Mutating a minibinder against an apolipoprotein D-like protein

The surface this binder covers on the apolipoprotein D-like protein of Ditrysia is made largely of loops rich in phenylalanine, leucine and valine, together with parts of strands and a helical stretch near the N-terminus. Every structure and binding outcome here is a computational prediction, and none comes from an experiment.

Target sequence: MSVLRAIAVFLCGLRLCRSQLAFPGNCPDVSAMTDFDPSRYTGKWYEAEKYFFLFEFGGKCVTANYDTKDDGVMTVTNKQLSSFTGIQSEIDGEATQISRSDEGKLSVRFPSLPVNVAAPYWVVDTDYDNYSIIWSCNDFGLFHTRNAWILTRERNPSLSVMEKVYKSLDKNNINRSYFLRTDQSNCIEDNDS

Starting binder: SEKPTFEELMEMLYEIADEIREAESVEEVFELLEEVEEVALQTSEVLMEGGTLRTRQYAQYLVLYVFRPAGEQIKEILANQ

Computed backbone of the complex, before any changes:
């Protein structure tokens, strides 16, 4: 590694690097859970926390609803409210496993978008009944892009649920300090609650 | 003063993407990626009135027009060292 490259990596590592798009180096070594069961993952999840995600800017009351299809594909419906307009928006996607069928490694696509680029969706840990930790990272050689989400079955999860989440983040070497709370106040109730 | 339109911001993005494909050093690619972030922040502000679904499409454009080409240019730079 050249001196200039070493200096750049060192400076980014010493700063509180708050870039939202591209980070130097390879994706951190994060593993998806084994023995992932999509049938237990179905139903509604609330976004409790996220890494800063530019493209959820202005969104609140973020939810995801998963279901299984006969061909082994999971469907996802993502909903959110605009904090600016109060208008709810929705998009439908498809998640497919990209490796061994019992790993929590999925690839998510939104077929309704004109440009249909798949994104990684790795379930790092879930107990199915309370929480899920998702990691999404792409390598591009000497840089990567990354995101993370904490989903919960309840809109306002208990402290005990969140304590389990934070312990799991530490075990899996996912930096807790980059998580921001998602606004789950003053949300529209839907019919499947 | 007048804020850039979505079309002007997309033109800026494509100009930076062209510069990435011509970058001669890895450091230059990273500097250009920082410029992309500035444009993307402004673009997200413009798109937020249309809801967050528009920002998902924009994220796909960033992968196709910026991140993948940047990775390819880095690969090319390293191959010529």
């Amino acid at each position: 590694m050249s001196v200039l490259r070493a200096i750049a990596v060192f400076l980014c590592g010493l700063r509180l690097c708050r870039s939202q798009l591209a980070f130097p180096g390879n994706c951190p070594d994060v593993s998806a859970m084994t023995d992932f069961d999509p049938s237990r993952y179905t139903g509604k999840w609330y976004e409790a926390e996220k890494y800063f995600f530019l493209f959820e800017f202005g969104g609140k009351c973020v939810t995801a609803n998963y279901d299984t299809k006969d061909d082994g594909v999971m469907t996802v419906t993502n909903k959110q409210l605009s904090s600016f307009t109060g208008i709810q928006s929705e998009i439908d996607g498809e998640a497919t496993q990209i490796s061994r069928s019992d790993e929590g490694k999925l690839s998510v696509r939104f077929p309704s978008l004109p440009v249909n680029v798949a994104a990684p969706y790795w379930v790092v840990d879930t107990d199915y009944d309370n929480y899920s930790i998702i990691w999404s990272c792409n390598d591009f050689g000497l840089f990567h892009t990354r995101n993370a989400w904490i989903l919960t079955r309840e809109r306002n999860p208990s402290l005990s649920v969140m304590e389990k989440v934070y312990k799991s983040l530490d075990k899996n070497n996912i930096n807790r300090s980059y998580f921001l709370r998602t606004d789950q106040s003053n949300c529209i109730e839907d019919n499947d609650s | 003063s007048e804020k850039p339109t979505f079309e002007e911001l997309m033109e800026m993005l494509y100009e930076i993407a062209d510069e990435i494909r011509e970058a001669e050093s890895v450091e230059e690619v990273f500097e250009l990626l920082e410029e992309v972030e500035e444009v993307a922040l402004q673009t997200s502000e413009v798109l937020m009135e249309g809801g967050t679904l528009r920002t998902r499409q924009y994220a796909q454009y960033l992968v196709l027009y910026v991140f993948r080409p940047a990775g390819e240019q880095i690969k090319e730079i390293l191959a010529n060292q």

The 81-residue binder meets the target mainly through its second and third helices. Each variant is made from, and compared with, the working design, meaning the best one so far.

Problem 1. What happens when the binder's third helix takes the mutations T55F and G71I?

Solution. The variant is far less likely to bind, by the model, and is dropped. Binder T55 originally rests on the target's F55 and hydrogen-bonds to its backbone, while G71 grazes target F140 and F143. The variant cannot be placed reliably on the target, so a lost hydrogen bond and crowding at position 71 are only possible causes.

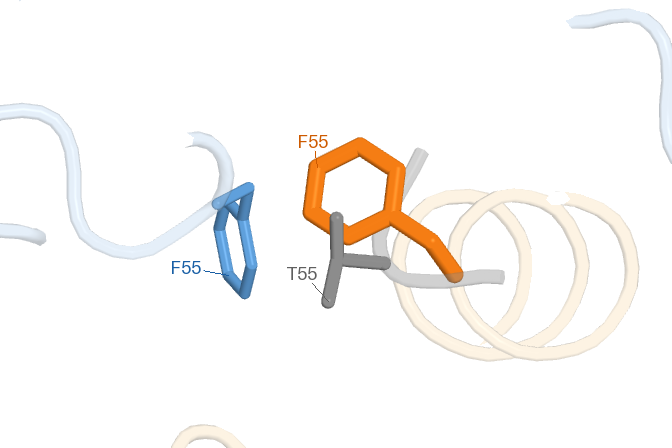
T55F beside target F55, with the variant laid onto the earlier pose, the old side chain gray, the new one orange and the target blue. These views use one predicted model apiece and draw its polar contacts as dashes; the text counts only contacts that most of the models share.

Problem 2. How does E37G in the second helix fare together with Q60K in the third?

Solution. Predicted binding becomes far less likely. Binder E37 hydrogen-bonds to target S19 and the backbone of Q20, whereas glycine only brushes S19 and L21. Binder Q60 lies against target L113, V115, N116 and V117 and hydrogen-bonds to the V115 backbone; lysine keeps just the packing on V115 and V117. Either loss may outweigh the contacts gained by binder F30 and T52.

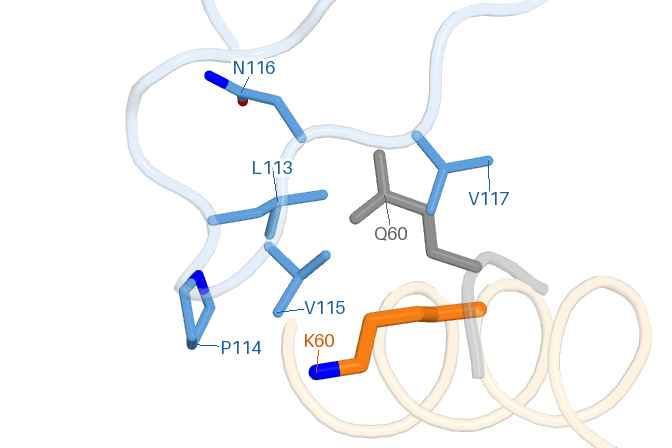
Q60K with target L113, P114, V115, N116 and V117.

Problem 3. What does Q60W do by itself?

Solution. It makes binding far less likely in the model. Tryptophan reaches target F110, V117 and A119, but the hydrogen bond to V115 disappears and the binder shifts. The rigid double ring probably fits poorly where a slender glutamine sat, despite the hydrophobic surroundings.

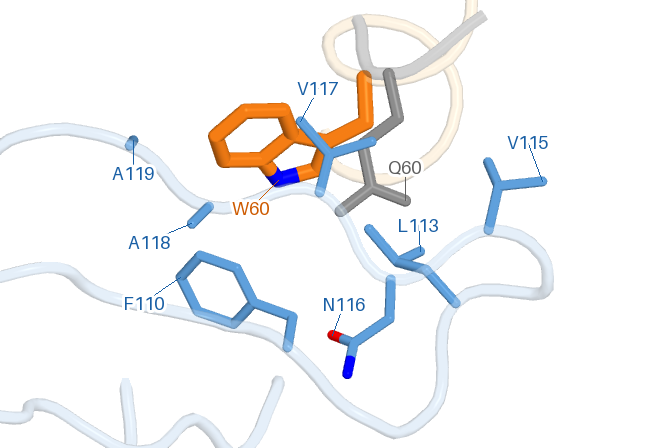
Q60W among target residues including F110, V115, V117 and A119.

Problem 4. What follows from E49V in the second helix plus Q57V in the third?

Solution. The modelled chance of binding is about the same, and the working design stays. Binder position 49 remains at the fringe, skimming target T85. At 57, a glancing approach to target L113 and P114 becomes firmer contact with P114, with no evident benefit to the pair.

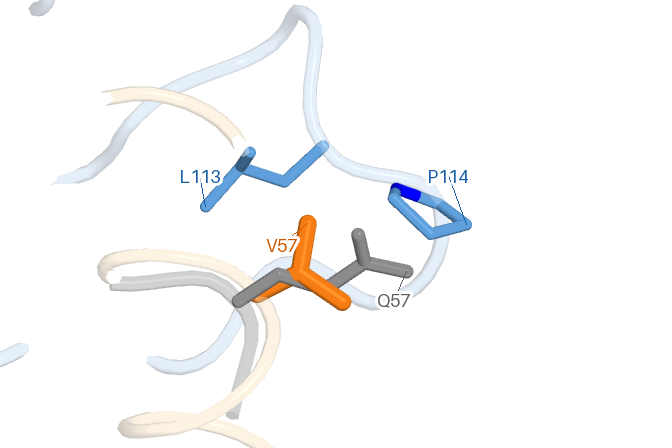
Q57V next to target L113 and P114.

Problem 5. How does the binder respond to Q60E?

Solution. By the model, it is less likely to bind. Glutamate, close to glutamine in shape, still touches target L113, V115 and V117, and hydrogen-bonds to the backbone of V115, N116 and V117. These contacts do not explain the decline, though partly burying a charge may cost more than the bonds repay.

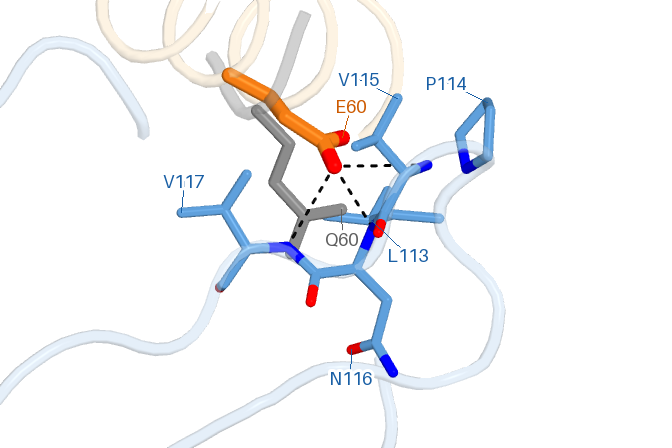
Q60E along the target loop from L113 to V117.

Problem 6. What is the effect of L33I in the second helix with G71T in the third?

Solution. The model finds this variant far less likely to bind. Binder L33 originally leans on target F143, with G71 just reaching F140 and F143. Both replacements branch close to the backbone and might crowd this patch, but no dependable bound structure is available to show it.

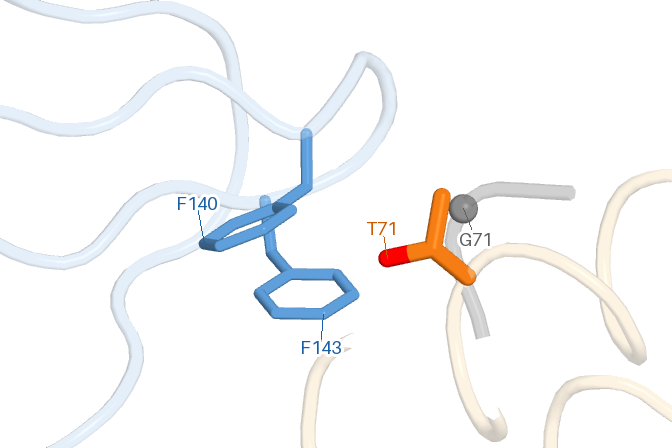
G71T near target F140 and F143.

Problem 7. What comes of R56Y, early in the third helix?

Solution. This variant is more likely to bind, by the model, and becomes the working design. Arginine touches target I91, while tyrosine touches both I91 and F110. An uncharged aromatic ring plausibly suits these hydrophobic neighbours better. Elsewhere, binder F30 gains contact with target C12.

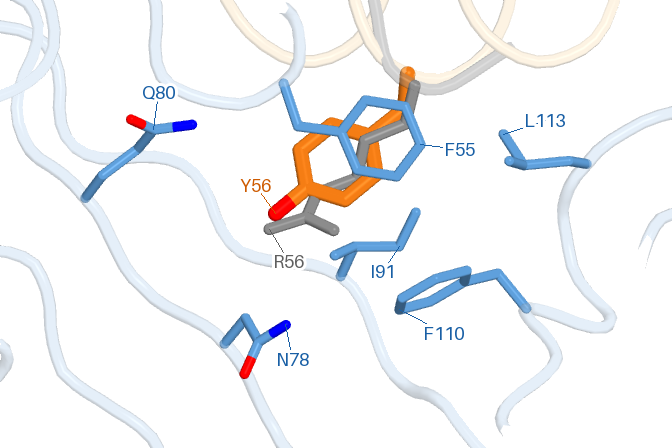
R56Y with target F55, N78, Q80, I91, F110 and L113.

Problem 8. With Y56 in the binder, how does Q60W fare?

Solution. Binding is predicted to be far less likely. In the working design, Q60 sits against target V115 and V117 and hydrogen-bonds to the V117 backbone. Tryptophan lies along V117, A118 and A119 without that bond, and binder F30 leaves target C12. The new packing seems a poor exchange.

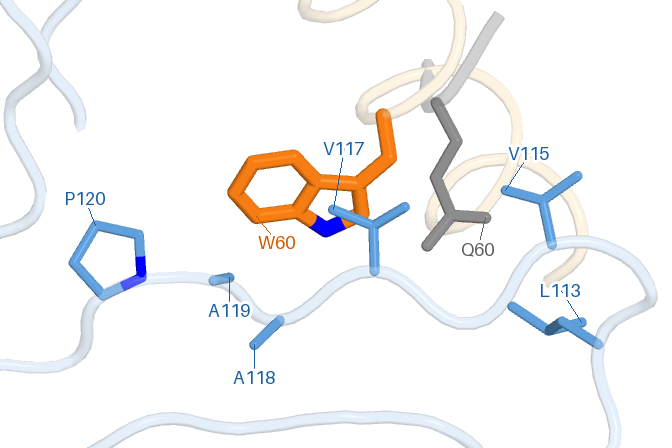
Q60W beside target residues including V115, V117, A118 and A119.

Problem 9. What if Q60W is paired with L41V in the second helix?

Solution. The pair is far less likely to bind in the model. Shortening binder L41 moves its contact from target F52 to F57. W60 touches target V115, V117, A118 and A119 but lacks the backbone hydrogen bond. Since Q60W alone causes a large setback, the effect of L41V is unclear.

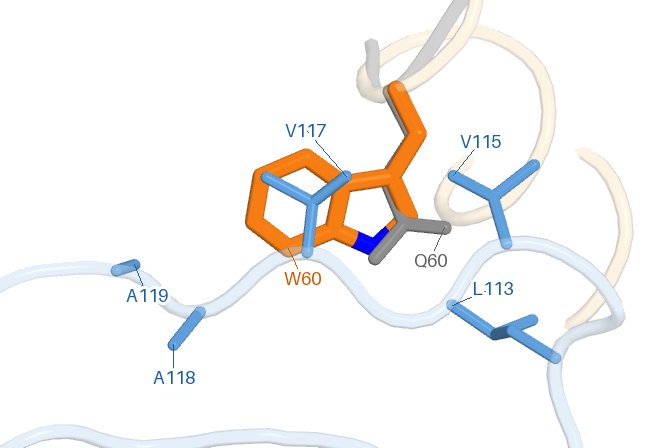
Q60W with target L113, V115, V117, A118 and A119.

Problem 10. What if Q60W comes with S44V, also in the second helix?

Solution. The computed likelihood of binding falls sharply. Binder position 44 meets target L54 as either serine or valine. W60 holds on to target V117 alone, and binder L41 loses target F52. Tryptophan could account for the fall, so this says little about valine.

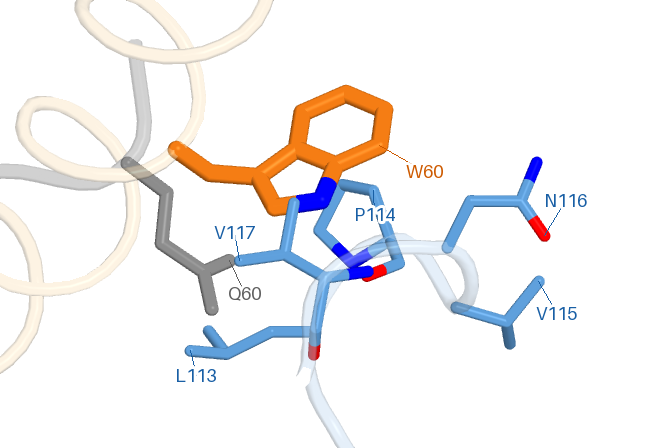
Q60W against target residues L113 through V117.

Problem 11. What does V26I do in the second helix?

Solution. The variant is about as likely to bind as before, by the model, and is not kept. Isoleucine preserves valine's contact with target L142 and also reaches C12. This site appears to tolerate an extra carbon without rewarding it.

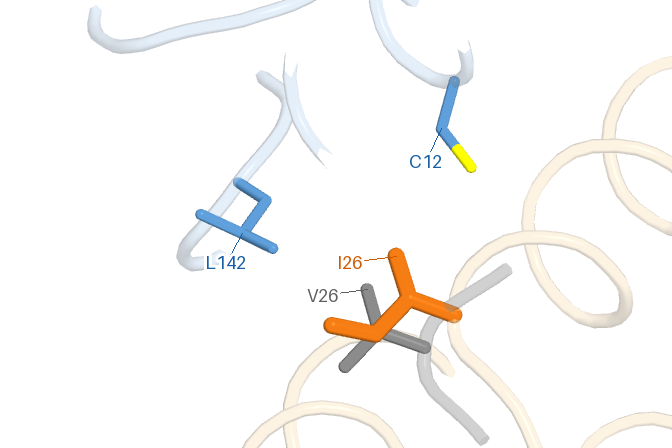
V26I with target C12 and L142.

Problem 12. How does S44V fare alongside R68M in the third helix?

Solution. Binding becomes more likely in the model, and both mutations join R56Y in the working design. Where serine meets only target L54, valine meets L54, F55 and F57, a patch suited to its nonpolar methyl groups. At binder position 68, arginine's contact with target F140 gives way to methionine's with V117.

The binder also settles differently. Its E37 gains target R15 and L16, and its E38 forms a salt bridge with R15, while the links from binder V26, F30 and E37 to target L142, C12 and Q20, respectively, are lost. Neither mutation is tested alone, so the gain belongs to the pair.

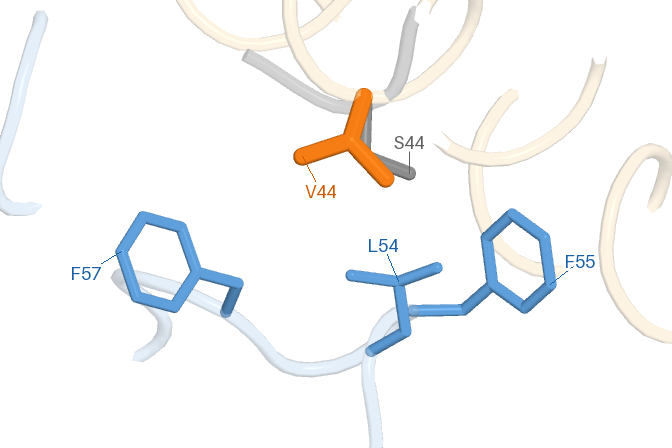
S44V beside target L54, F55 and F57.

Problem 13. On this working design, what do E2P, in the binder's N-terminal loop, and Q60W do?

Solution. They leave it far less likely to bind, by the model. Position 2 has no lasting contact before or after. Binder Q60 now rests on target F53 and F55, whereas tryptophan goes to F110, L113 and V117. The binder moves and its E38 loses the salt bridge to target R15, suggesting that bulk at 60 upsets the wider fit.

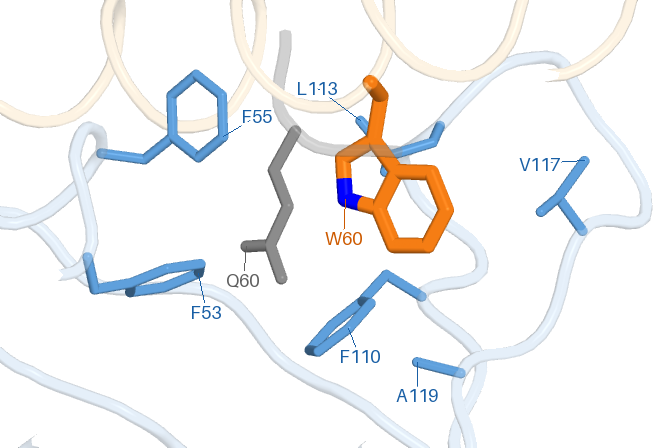
Q60W with target F53, F55, F110, L113, V117 and A119.

Problem 14. What results from E19Q in the first helix and R54K in the third?

Solution. The model rates binding as far less likely. Position 19 makes no steady contact in either form. Binder R54 touches target I91 and hydrogen-bonds to the S112 backbone, but lysine sustains neither contact, and the binder shifts so that its E37 leaves target R15 and L16. Arginine's broad guanidinium group may supply something that charge alone cannot, although E19Q could contribute.

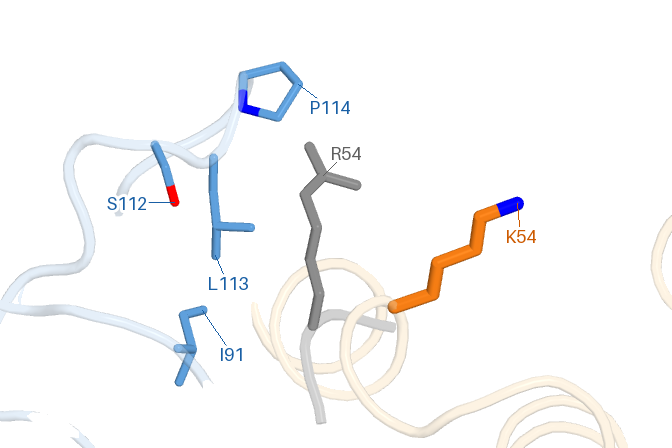
R54K near target I91, S112, L113 and P114.

Problem 15. How does Q60W combine with L78K, late in the third helix?

Solution. This combination is far less likely to bind, according to the model. Lysine reaches target L142, where leucine has no stable contact in the working design. Position 60 trades target F53 and F55 for V115 and V117, the binder moves, and its E38 again parts from target R15. The recurring pattern points toward tryptophan.

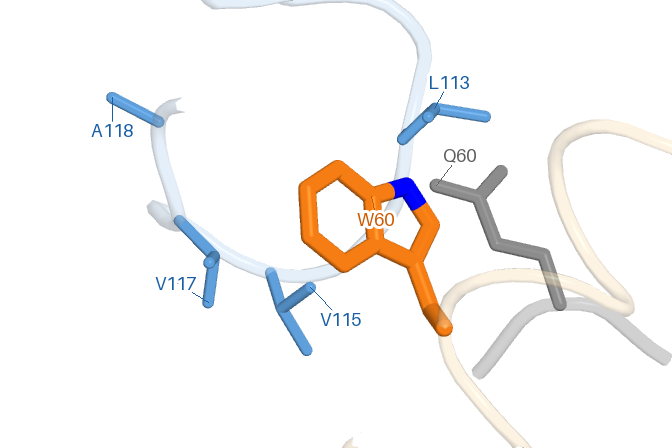
Q60W with target L113, V115, V117 and A118, the old binder laid onto the new pose.

Problem 16. What happens with E37M and V44Y, both in the second helix?

Solution. Modelled binding is much less likely. Methionine keeps target L16 and L21 but gives up the polar R15 and S19, and tyrosine keeps target F57 but loses L54 and F55. The salt bridge from binder E38 goes too. Removing an acid near an arginine, overfilling the valine's site, or both could be responsible.

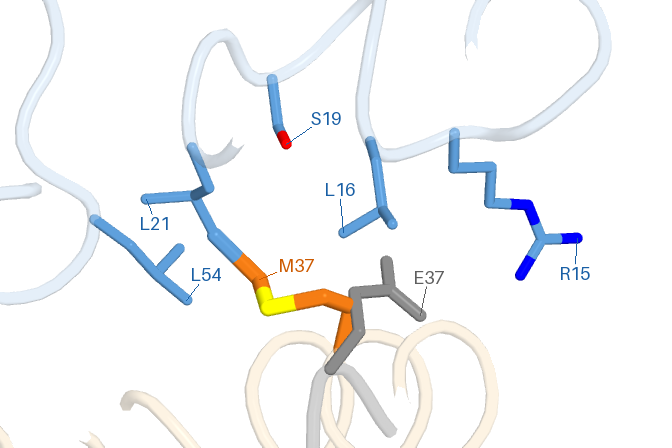
E37M among target R15, L16, S19, L21 and L54.

The best design overall carries S44V, R56Y and R68M. By the model it is far more likely to bind than the starting binder, and its interface is predicted with confidence.

Final binder: SEKPTFEELMEMLYEIADEIREAESVEEVFELLEEVEEVALQTVEVLMEGGTLRTYQYAQYLVLYVFMPAGEQIKEILANQ

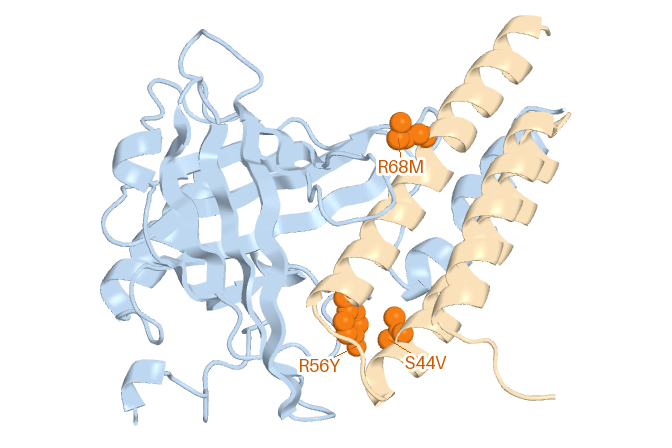
The final complex, with the target pale blue, the binder pale orange and the side chains changed by S44V, R56Y and R68M as orange spheres.

The predictions favor a binder that covers this target's loops with nonpolar side chains of suitable size. Binder V44 fits target L54, F55 and F57, and its companion M68 meets target V117. An aromatic ring is favored at binder position 56, where tyrosine ends up against target F55. Binder F30, L33, F67 and I74 gather around target F143, while binder Y58, Y61, L64 and Y65 cover the stretch from target F110 to A119, though none of these is tested alone.

The favored polar residues are binder E34, E37 and E38 near target R15, binder R54 at the backbone of target S112, and a slim, neutral glutamine at binder position 60. The predictions argue most directly against tryptophan or glutamate at 60. On evidence from paired mutations only, they also discourage lysine at 54 or 60, loss of the acid at 37, an aromatic ring at 44 or 55, and branched replacements for G71.